Substitutions in a nanobody directed against CcmA

The target is the bacterial cell shape determination protein CcmA, possibly represented here by a single domain. The site lies mainly on its β-strands and adjoining loops, where charged and polar side chains surround an exposed isoleucine and several glycines. All structures and outcomes described here are computed predictions, and none has been measured in an experiment.

Target sequence: MTKPERDTAEGAISLIAPGMKIVGDCETDGTIRIEGRIEGTIRAGKSVVVGRSGEVIGDVFTQDAVISGRVSGNITAESRLELQATCDIQGELRSRRVQLDEGARFNGQVHMEEAGGSRVIKPALRPSETSAAASNPESPPAGG

Starting nanobody (VHH): EVQLVESGGGLVQAGGSLRLSCVASGIAVEDNIMAWYRQPPGNERDWVATIYGSIRVYADSVKGRFTVSRDNAKNTLYLQMNSLEPEDTATYYCWDRDNNIWGQGTLVTVSS

Predicted starting complex, target first:
Amino acid sequence: MTKPERDTAEGAISLIAPGMKIVGDCETDGTIRIEGRIEGTIRAGKSVVVGRSGEVIGDVFTQDAVISGRVSGNITAESRLELQATCDIQGELRSRRVQLDEGARFNGQVHMEEAGGSRVIKPALRPSETSAAASNPESPPAGG
Amino acid sequence: EVQLVESGGGLVQAGGSLRLSCVASGIAVEDNIMAWYRQPPGNERDWVATIYGSIRVYADSVKGRFTVSRDNAKNTLYLQMNSLEPEDTATYYCWDRDNNIWGQGTLVTVSS
């Protein structure tokens, strides 16, 4: 059944500082905070935080994710995904719960498996992602 | 100065294949984060794939059917599209993320 959360290396936090670049996969049982750049797959047992200056090129697998920076790839946050106002994501998102802050930018699909079946949510491209090519009328779903 | 020109689009039957090309000038494609997007008729532009270094990531809807690659000597990106479905009908765009420059697009129509 359930094990107490104190049986793991809880609170272990790996920090990828601004200016650091990692090419390869990163795995932790705990949390990773990314303020630098990772080119590869990230697996974190508890959470992934991509800070405002952080960048990930690759896929992310975790329980909880908070994204303020850039991600190019797919994000699977099994429990919760929070997209903050400064995020810029190209990829697909999977989570039981998705929170979208005003200003969040992403281009791709959001797959939520809970609460009424799967609904594909396609946010409109923000002006900062458009090169003045075709902009479509935007209709991002409110509240996800 | 930076320009991206897509080609290779056309009409193809479901189950068929196409290879799109994106010829770049003003940048070296191996140095930049490059992506393919598509815009289905009457819809928003959707991400398809990103390529950088040895990294290739794909939207789930195309994974296993589409392959992104590049030829550095020709300064060209490719999108190999196999097992095409009518839902793949769209204008396909090449994007230089680092300079935020888009190509003009190439139309792919997949008929039943």

Residues are numbered sequentially along each chain, not by an antibody convention. In the starting model, binder Ile33 in CDR1 and Tyr52 and Ile55 in CDR2 gather around target Ile57. From CDR3, binder Trp95 rests against target Gln90, and binder Arg97 reaches target Glu55, Arg70 and Ser72. The nanobody's framework adds contacts through Tyr37, Trp47 and Asp60. Each mutant is made from, and compared with, the best design so far, called the incumbent. All substitutions are in the binder.

Arg97→Pro in CDR3 is predicted to impair binding severely. The arginine forms a salt bridge with target Glu55 and a hydrogen bond to target Ser72, while lying against the like-charged target Arg70. Proline can supply neither polar interaction and also constrains the backbone, which may explain why the mutant cannot be placed reliably on CcmA.

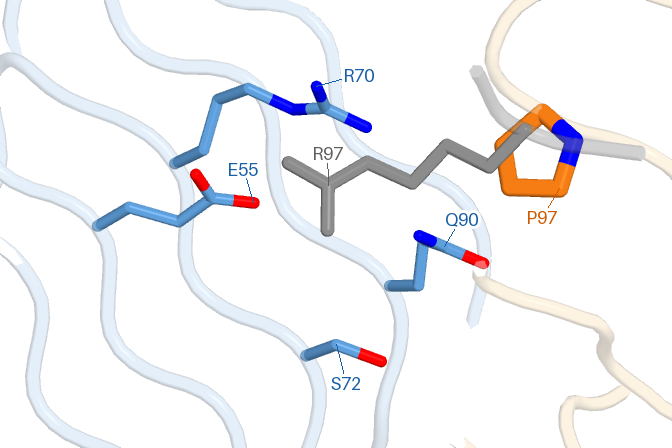
Arg97→Pro, with the old side chain in gray, the new one in orange, and target Glu55, Arg70, Ser72 and Gln90 in blue. Each close-up shows one of several predicted models, with close polar atoms joined by dashes; the text counts only contacts that most of the models share.

With Ile55→Tyr in CDR2, the modelled interface deteriorates sharply. Isoleucine fits against target Glu39 and Ile57. An aromatic ring may be too bulky there, although the mutant has no dependable bound structure in which to check this.

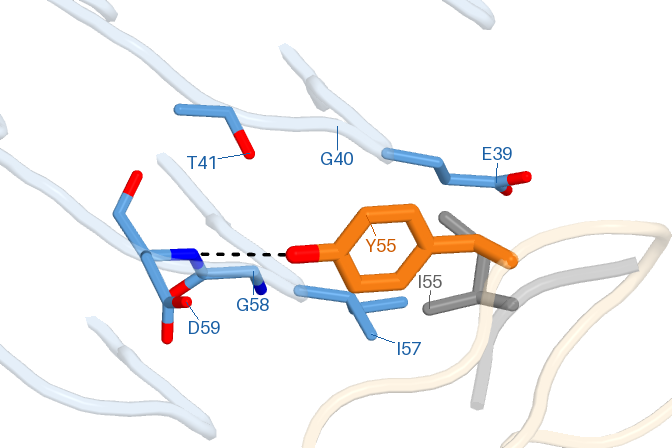
Ile55→Tyr beside target Glu39, Gly40, Ile57 and Gly58.

Arg97→Met greatly impairs predicted binding. Methionine is long and flexible but lacks the guanidinium group that engages target Glu55 and Ser72. The nanobody's placement becomes uncertain, suggesting that length alone is insufficient.

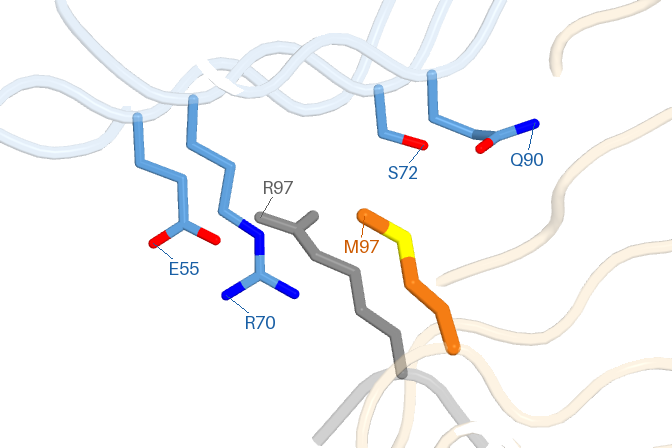
Arg97→Met with target Glu55, Arg70, Ser72 and Gln90.

Ile33→Gln in CDR1 is predicted to impair binding. Glutamine preserves the contact with target Ile57 and adds a hydrogen bond to target Ser72. However, the nanobody shifts and binder Arg97 loses its salt bridge to target Glu55, so the new bond apparently fails to repay the disturbance.

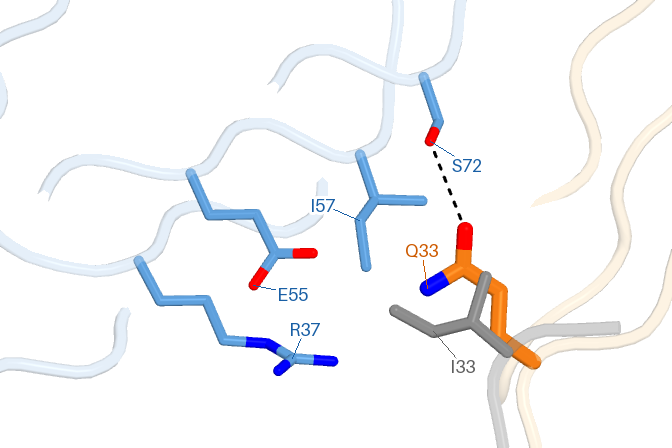
Ile33→Gln among target Arg37, Glu55, Ile57 and Ser72.

When Ala59→Gly in CDR2 is combined with Arg97→Asn, the modelled interface deteriorates greatly. Glycine removes the methyl group of a residue that meets target Glu92, and asparagine lacks the reach and charge that arginine directs toward target Glu55. No trustworthy complex emerges, and the effects of the two substitutions cannot be separated.

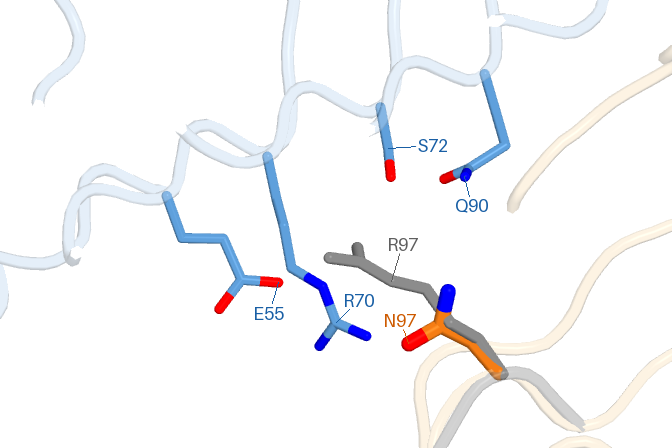
Arg97→Asn, with the mutant superimposed on the earlier design's pose, near target Glu55, Arg70, Ser72 and Gln90.

Arg97→Lys is predicted to impair binding severely. Lysine retains the positive charge that pairs with target Glu55, yet the mutant finds no well-defined position on the target. Arginine's shape and spread of hydrogen-bond donors therefore seem to offer something that charge alone does not.

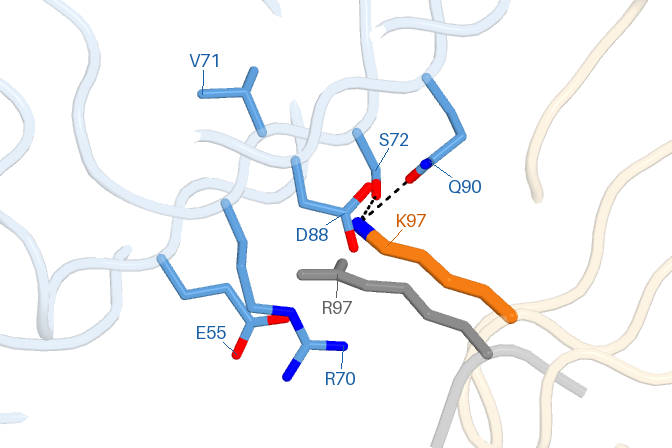
Arg97→Lys with target Glu55, Arg70, Ser72 and Asp88.

The modelled interface deteriorates with Ile55→Asn. Asparagine still touches target Ile57 and hydrogen-bonds to its backbone, but gives up the packing against target Glu39. Nonpolar contact with both residues appears more valuable than the added bond. The starting design remains the incumbent.

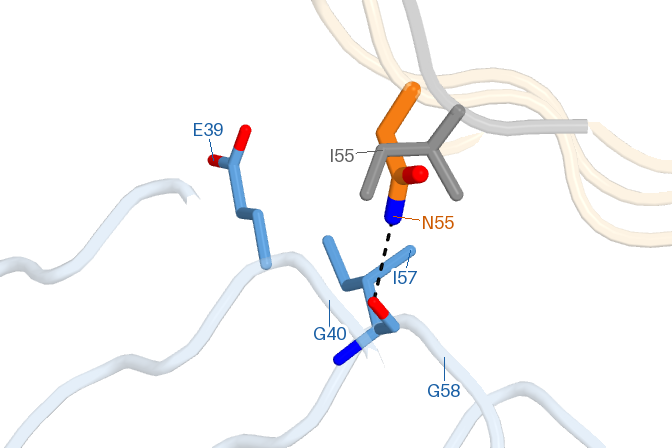
Ile55→Asn next to target Glu39, Gly40, Ile57 and Gly58.

Ile55→Val together with Ile101→Trp in CDR3 is predicted to improve binding. Valine, though smaller, keeps the contacts with target Glu39 and Ile57, while neither residue at binder position 101 touches the target consistently. The nanobody repositions, and binder Arg97 exchanges its salt bridge to target Glu55 for one to target Asp88, also gaining hydrogen bonds to the backbone of target Val71 and Asp88. This network plausibly accounts for the gain, but neither substitution can be credited alone. Both are carried forward in the new incumbent.

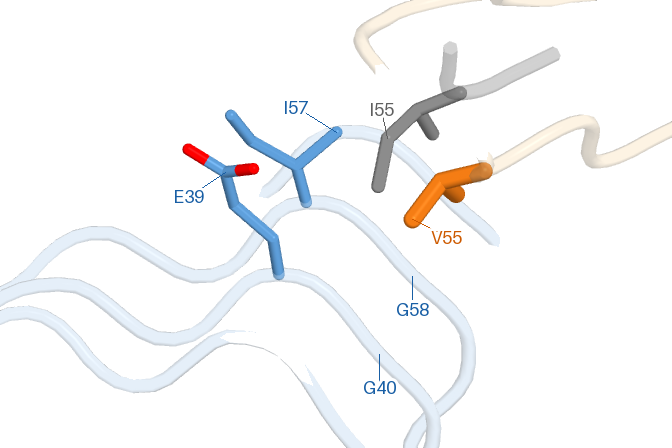
Ile55→Val next to target Glu39, Gly40, Ile57 and Gly58.

Tyr52→His in CDR2 impairs predicted binding. Tyrosine hydrogen-bonds to target Arg37 and lies against target Arg37, Glu39 and Ile57. Histidine keeps most of this and adds a hydrogen bond to target Glu39, but loses the packing against the arginine. Further away, binder Arg97 regains its salt bridge to target Glu55 and releases the backbone of target Val71 and Asp88, while binder Trp47 leaves target Gln90. These losses may outweigh the local gain.

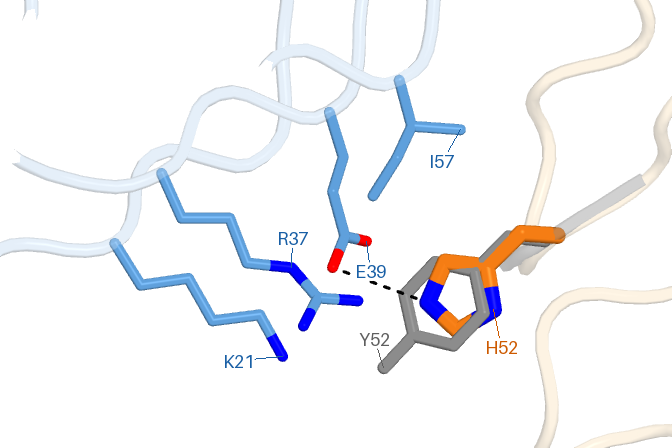
Tyr52→His among target Lys21, Arg37, Glu39 and Ile57.

With Val55→Thr, the modelled interface deteriorates. Threonine stays against target Ile57 but not target Glu39, and binder Arg97 loses its bond to the backbone of target Val71. Because threonine is essentially valine with a hydroxyl replacing a methyl, the result points to a preference for a nonpolar side chain, in agreement with the asparagine mutant at this position.

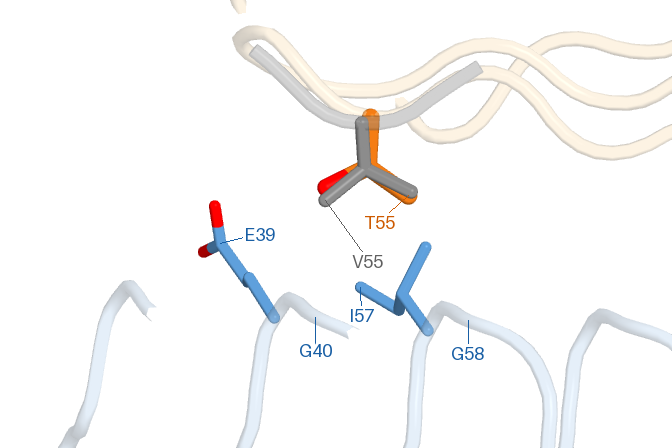
Val55→Thr beside target Glu39, Gly40, Ile57 and Gly58.

Ile33→Leu combined with Thr50→Ile in CDR2 is predicted to impair binding. Leucine maintains contact with target Ile57, and the new isoleucine settles against target Ser72, which threonine only grazes. The nanobody moves, however: binder Arg97 returns toward target Glu55 and loses its bonds to the backbone of target Val71 and Asp88, and binder Trp47 parts from target Gln90. Local packing seems to come at the expense of contacts elsewhere, though either substitution could be responsible.

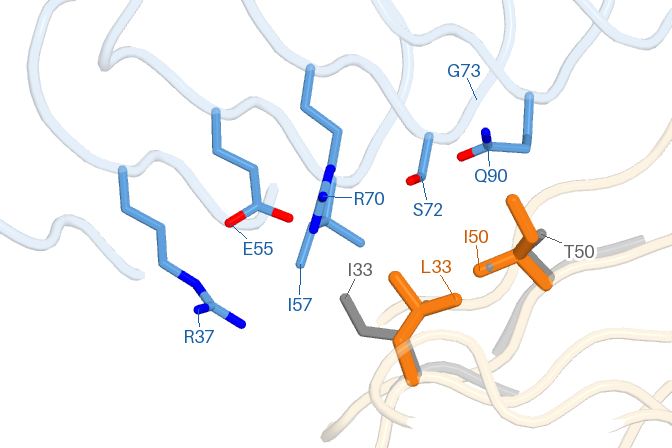
Ile33→Leu and Thr50→Ile with target Glu55, Ile57, Ser72 and Gln90.

Arg97→Met, now made in the incumbent carrying Val55 and Trp101, causes the modelled interface to deteriorate sharply. Here arginine pairs with target Asp88 and hydrogen-bonds to target Ser72 and Gln90 and to the backbone of target Val71 and Asp88. Methionine has no side-chain donors, a likely reason why no reliable binding mode is found.

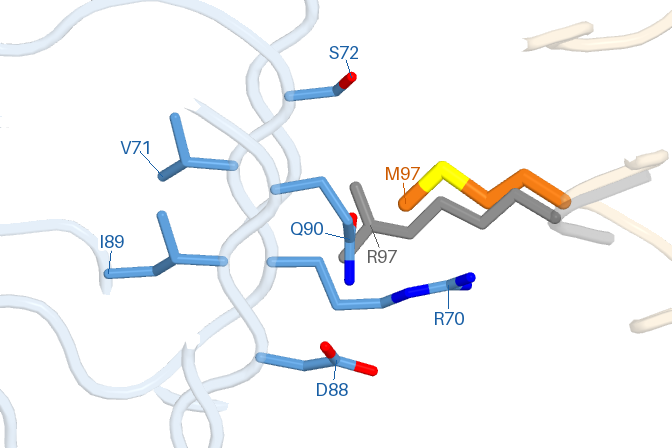
Arg97→Met with target Val71, Ser72, Asp88 and Gln90.

Arg97→Leu is predicted to impair binding greatly. The branched hydrocarbon cannot reproduce arginine's bonds to target Ser72, Asp88 or the nearby backbone, and the geometry of the complex is left unresolved. This patch appears to need a polar partner.

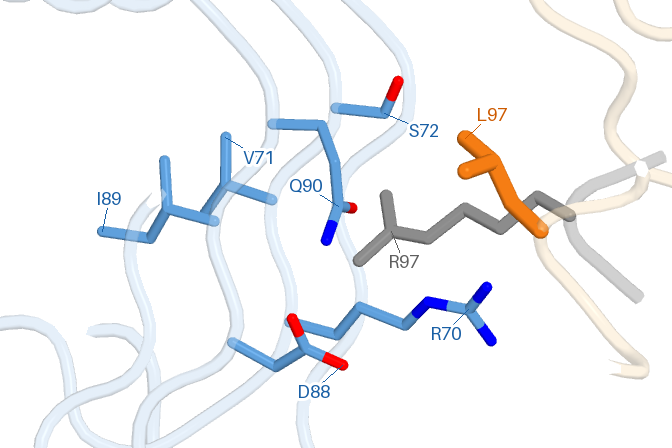
Arg97→Leu with target Val71, Ser72, Asp88 and Gln90.

The modelled interface deteriorates with Trp101→Gln. Neither side chain has a persistent contact with CcmA, so direct contacts do not explain the result. The nanobody shifts, and binder Arg97 loses its bond to the backbone of target Val71 and its packing against target Gln90. Position 101 may act indirectly, perhaps by shaping CDR3.

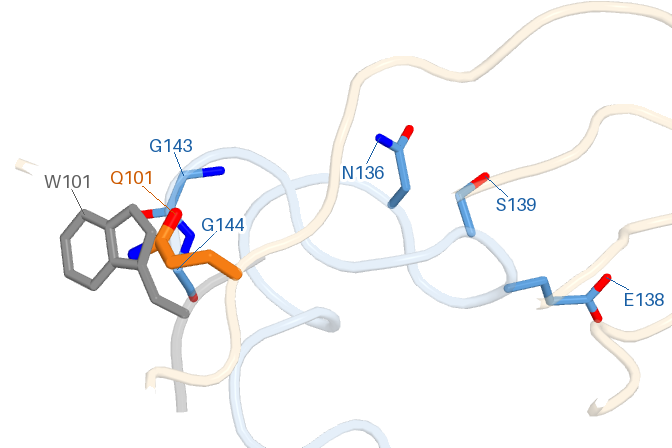
Trp101→Gln with target Asn136, Glu138 and Ser139.

Tyr52→Lys is predicted to improve binding. Lysine gives up tyrosine's hydrogen bond to target Arg37, but still lies along target Glu39 and Ile57 and now forms a salt bridge with the glutamate. That pairing, which histidine does not provide, seems to outweigh the nearby positive charges of target Lys21 and Arg37. As the nanobody adjusts, binder Tyr37 gains a hydrogen bond to target Gln90 and binder Trp101 meets target Pro140. This mutant becomes the incumbent.

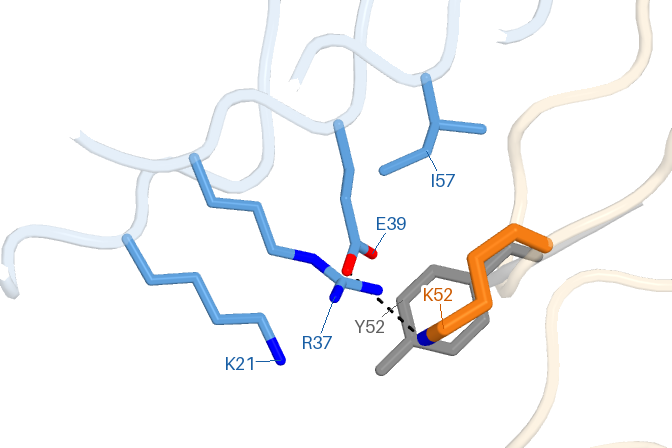
Tyr52→Lys among target Lys21, Arg37, Glu39 and Ile57.

Asn100→Asp in CDR3 leaves predicted binding essentially unchanged. Asparagine has no lasting target contact, and aspartate only brushes target Ser135 and Asn136, so the added charge appears to find little to act on. The substitution is not retained.

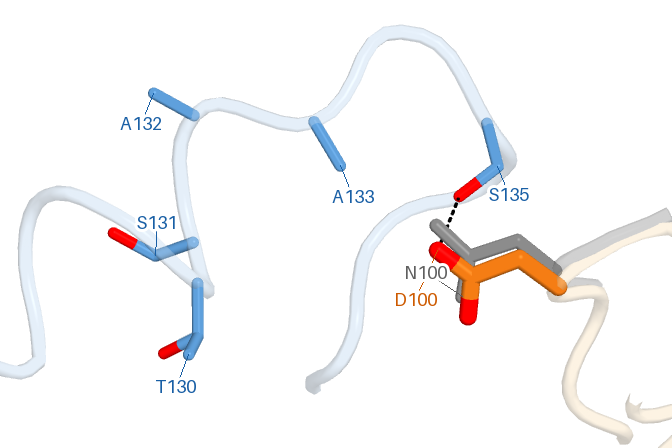
Asn100→Asp with target Thr130, Ser131 and Ser135.

With Arg97→Gln, the modelled interface is about as good as the incumbent's. The nanobody shifts, and glutamine keeps the hydrogen bond to target Ser72 without the salt bridge to target Asp88 or the backbone bonds. Removing the positive charge beside target Arg70 may offset these losses, or binder Lys52 may make the interface less dependent on position 97. Since the other replacements here are made in earlier incumbents, the tolerance cannot be assigned to glutamine alone. Arginine stays.

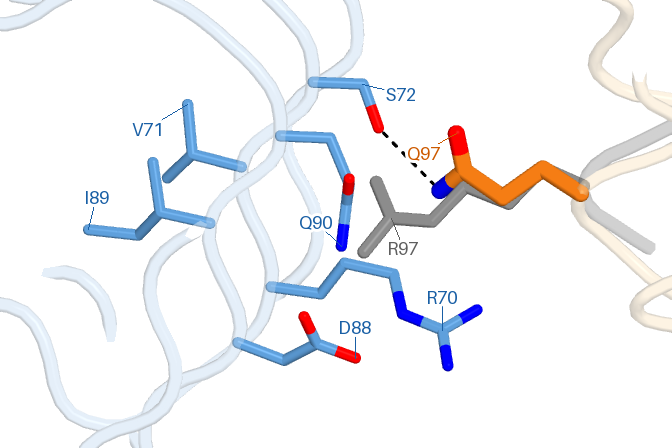
Arg97→Gln with target Arg70, Ser72, Asp88 and Gln90.

Trp95→Thr in CDR3 is predicted to improve binding. Tryptophan rests against target Gln90, whereas threonine makes no sustained contact with CcmA. Binder Trp47 also loses contact with target Gly73, as does binder Trp101 with target Pro140. These changes do not explain the gain, although a smaller residue might let CDR3 settle more easily. The substitution is kept.

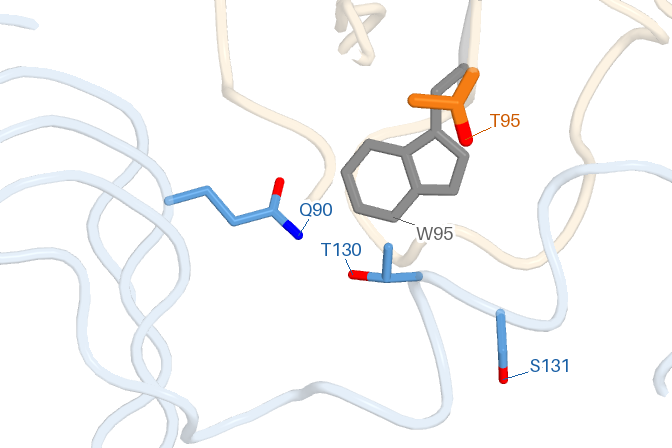
Trp95→Thr with target Gln90, Thr130 and Ser131.

The best design overall carries Tyr52→Lys, Ile55→Val, Trp95→Thr and Ile101→Trp. Its predicted binding is far better than that of the starting nanobody, and its interface is modelled with confidence.

Final sequence: EVQLVESGGGLVQAGGSLRLSCVASGIAVEDNIMAWYRQPPGNERDWVATIKGSVRVYADSVKGRFTVSRDNAKNTLYLQMNSLEPEDTATYYCTDRDNNWWGQGTLVTVSS

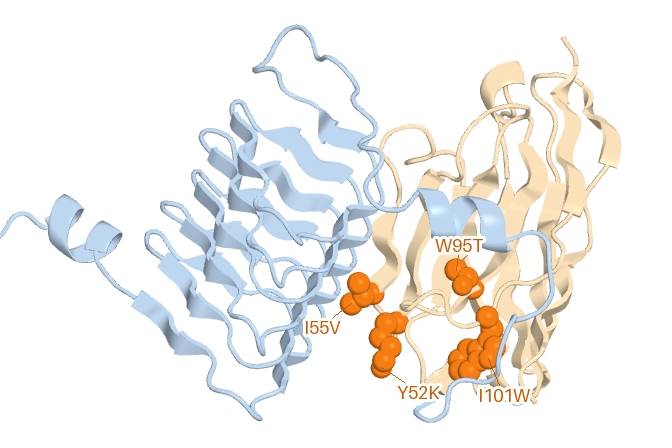
The whole final complex, with the target in pale blue, the binder in pale orange and the side chains that differ from the start as orange spheres.

The predictions favor a binder that covers target Ile57 with nonpolar surface and satisfies the polar groups nearby. Binder Ile33, a compact aliphatic residue such as valine at position 55, and the stem of binder Lys52 provide the cover, with the lysine also pairing with target Glu39. Position 97 is best served by a long hydrogen-bond donor. Arginine engages target Ser72, Asp88 and the backbone of target Val71, and glutamine is comparable in the one background examined.

Several untested positions complete the modelled interface. Binder Tyr37 hydrogen-bonds to target Gln90, binder Trp47 lies over target Asn74, Gly91 and Glu92, and binder Val57 covers target Gly58 and Gly73. The backbone of binder Tyr58 and Asp60 bonds to target Asn74 and Glu92, respectively, while binder Asp46 pairs with target Lys122 and binder Asp98 with target Arg70. Away from direct contact, the predictions prefer threonine to tryptophan at position 95 and tryptophan to glutamine at position 101. They disfavor polar residues or tyrosine at 55, histidine at 52, glutamine at 33, and nonpolar residues or lysine at 97, as well as new local contacts that come at the cost of the surrounding network.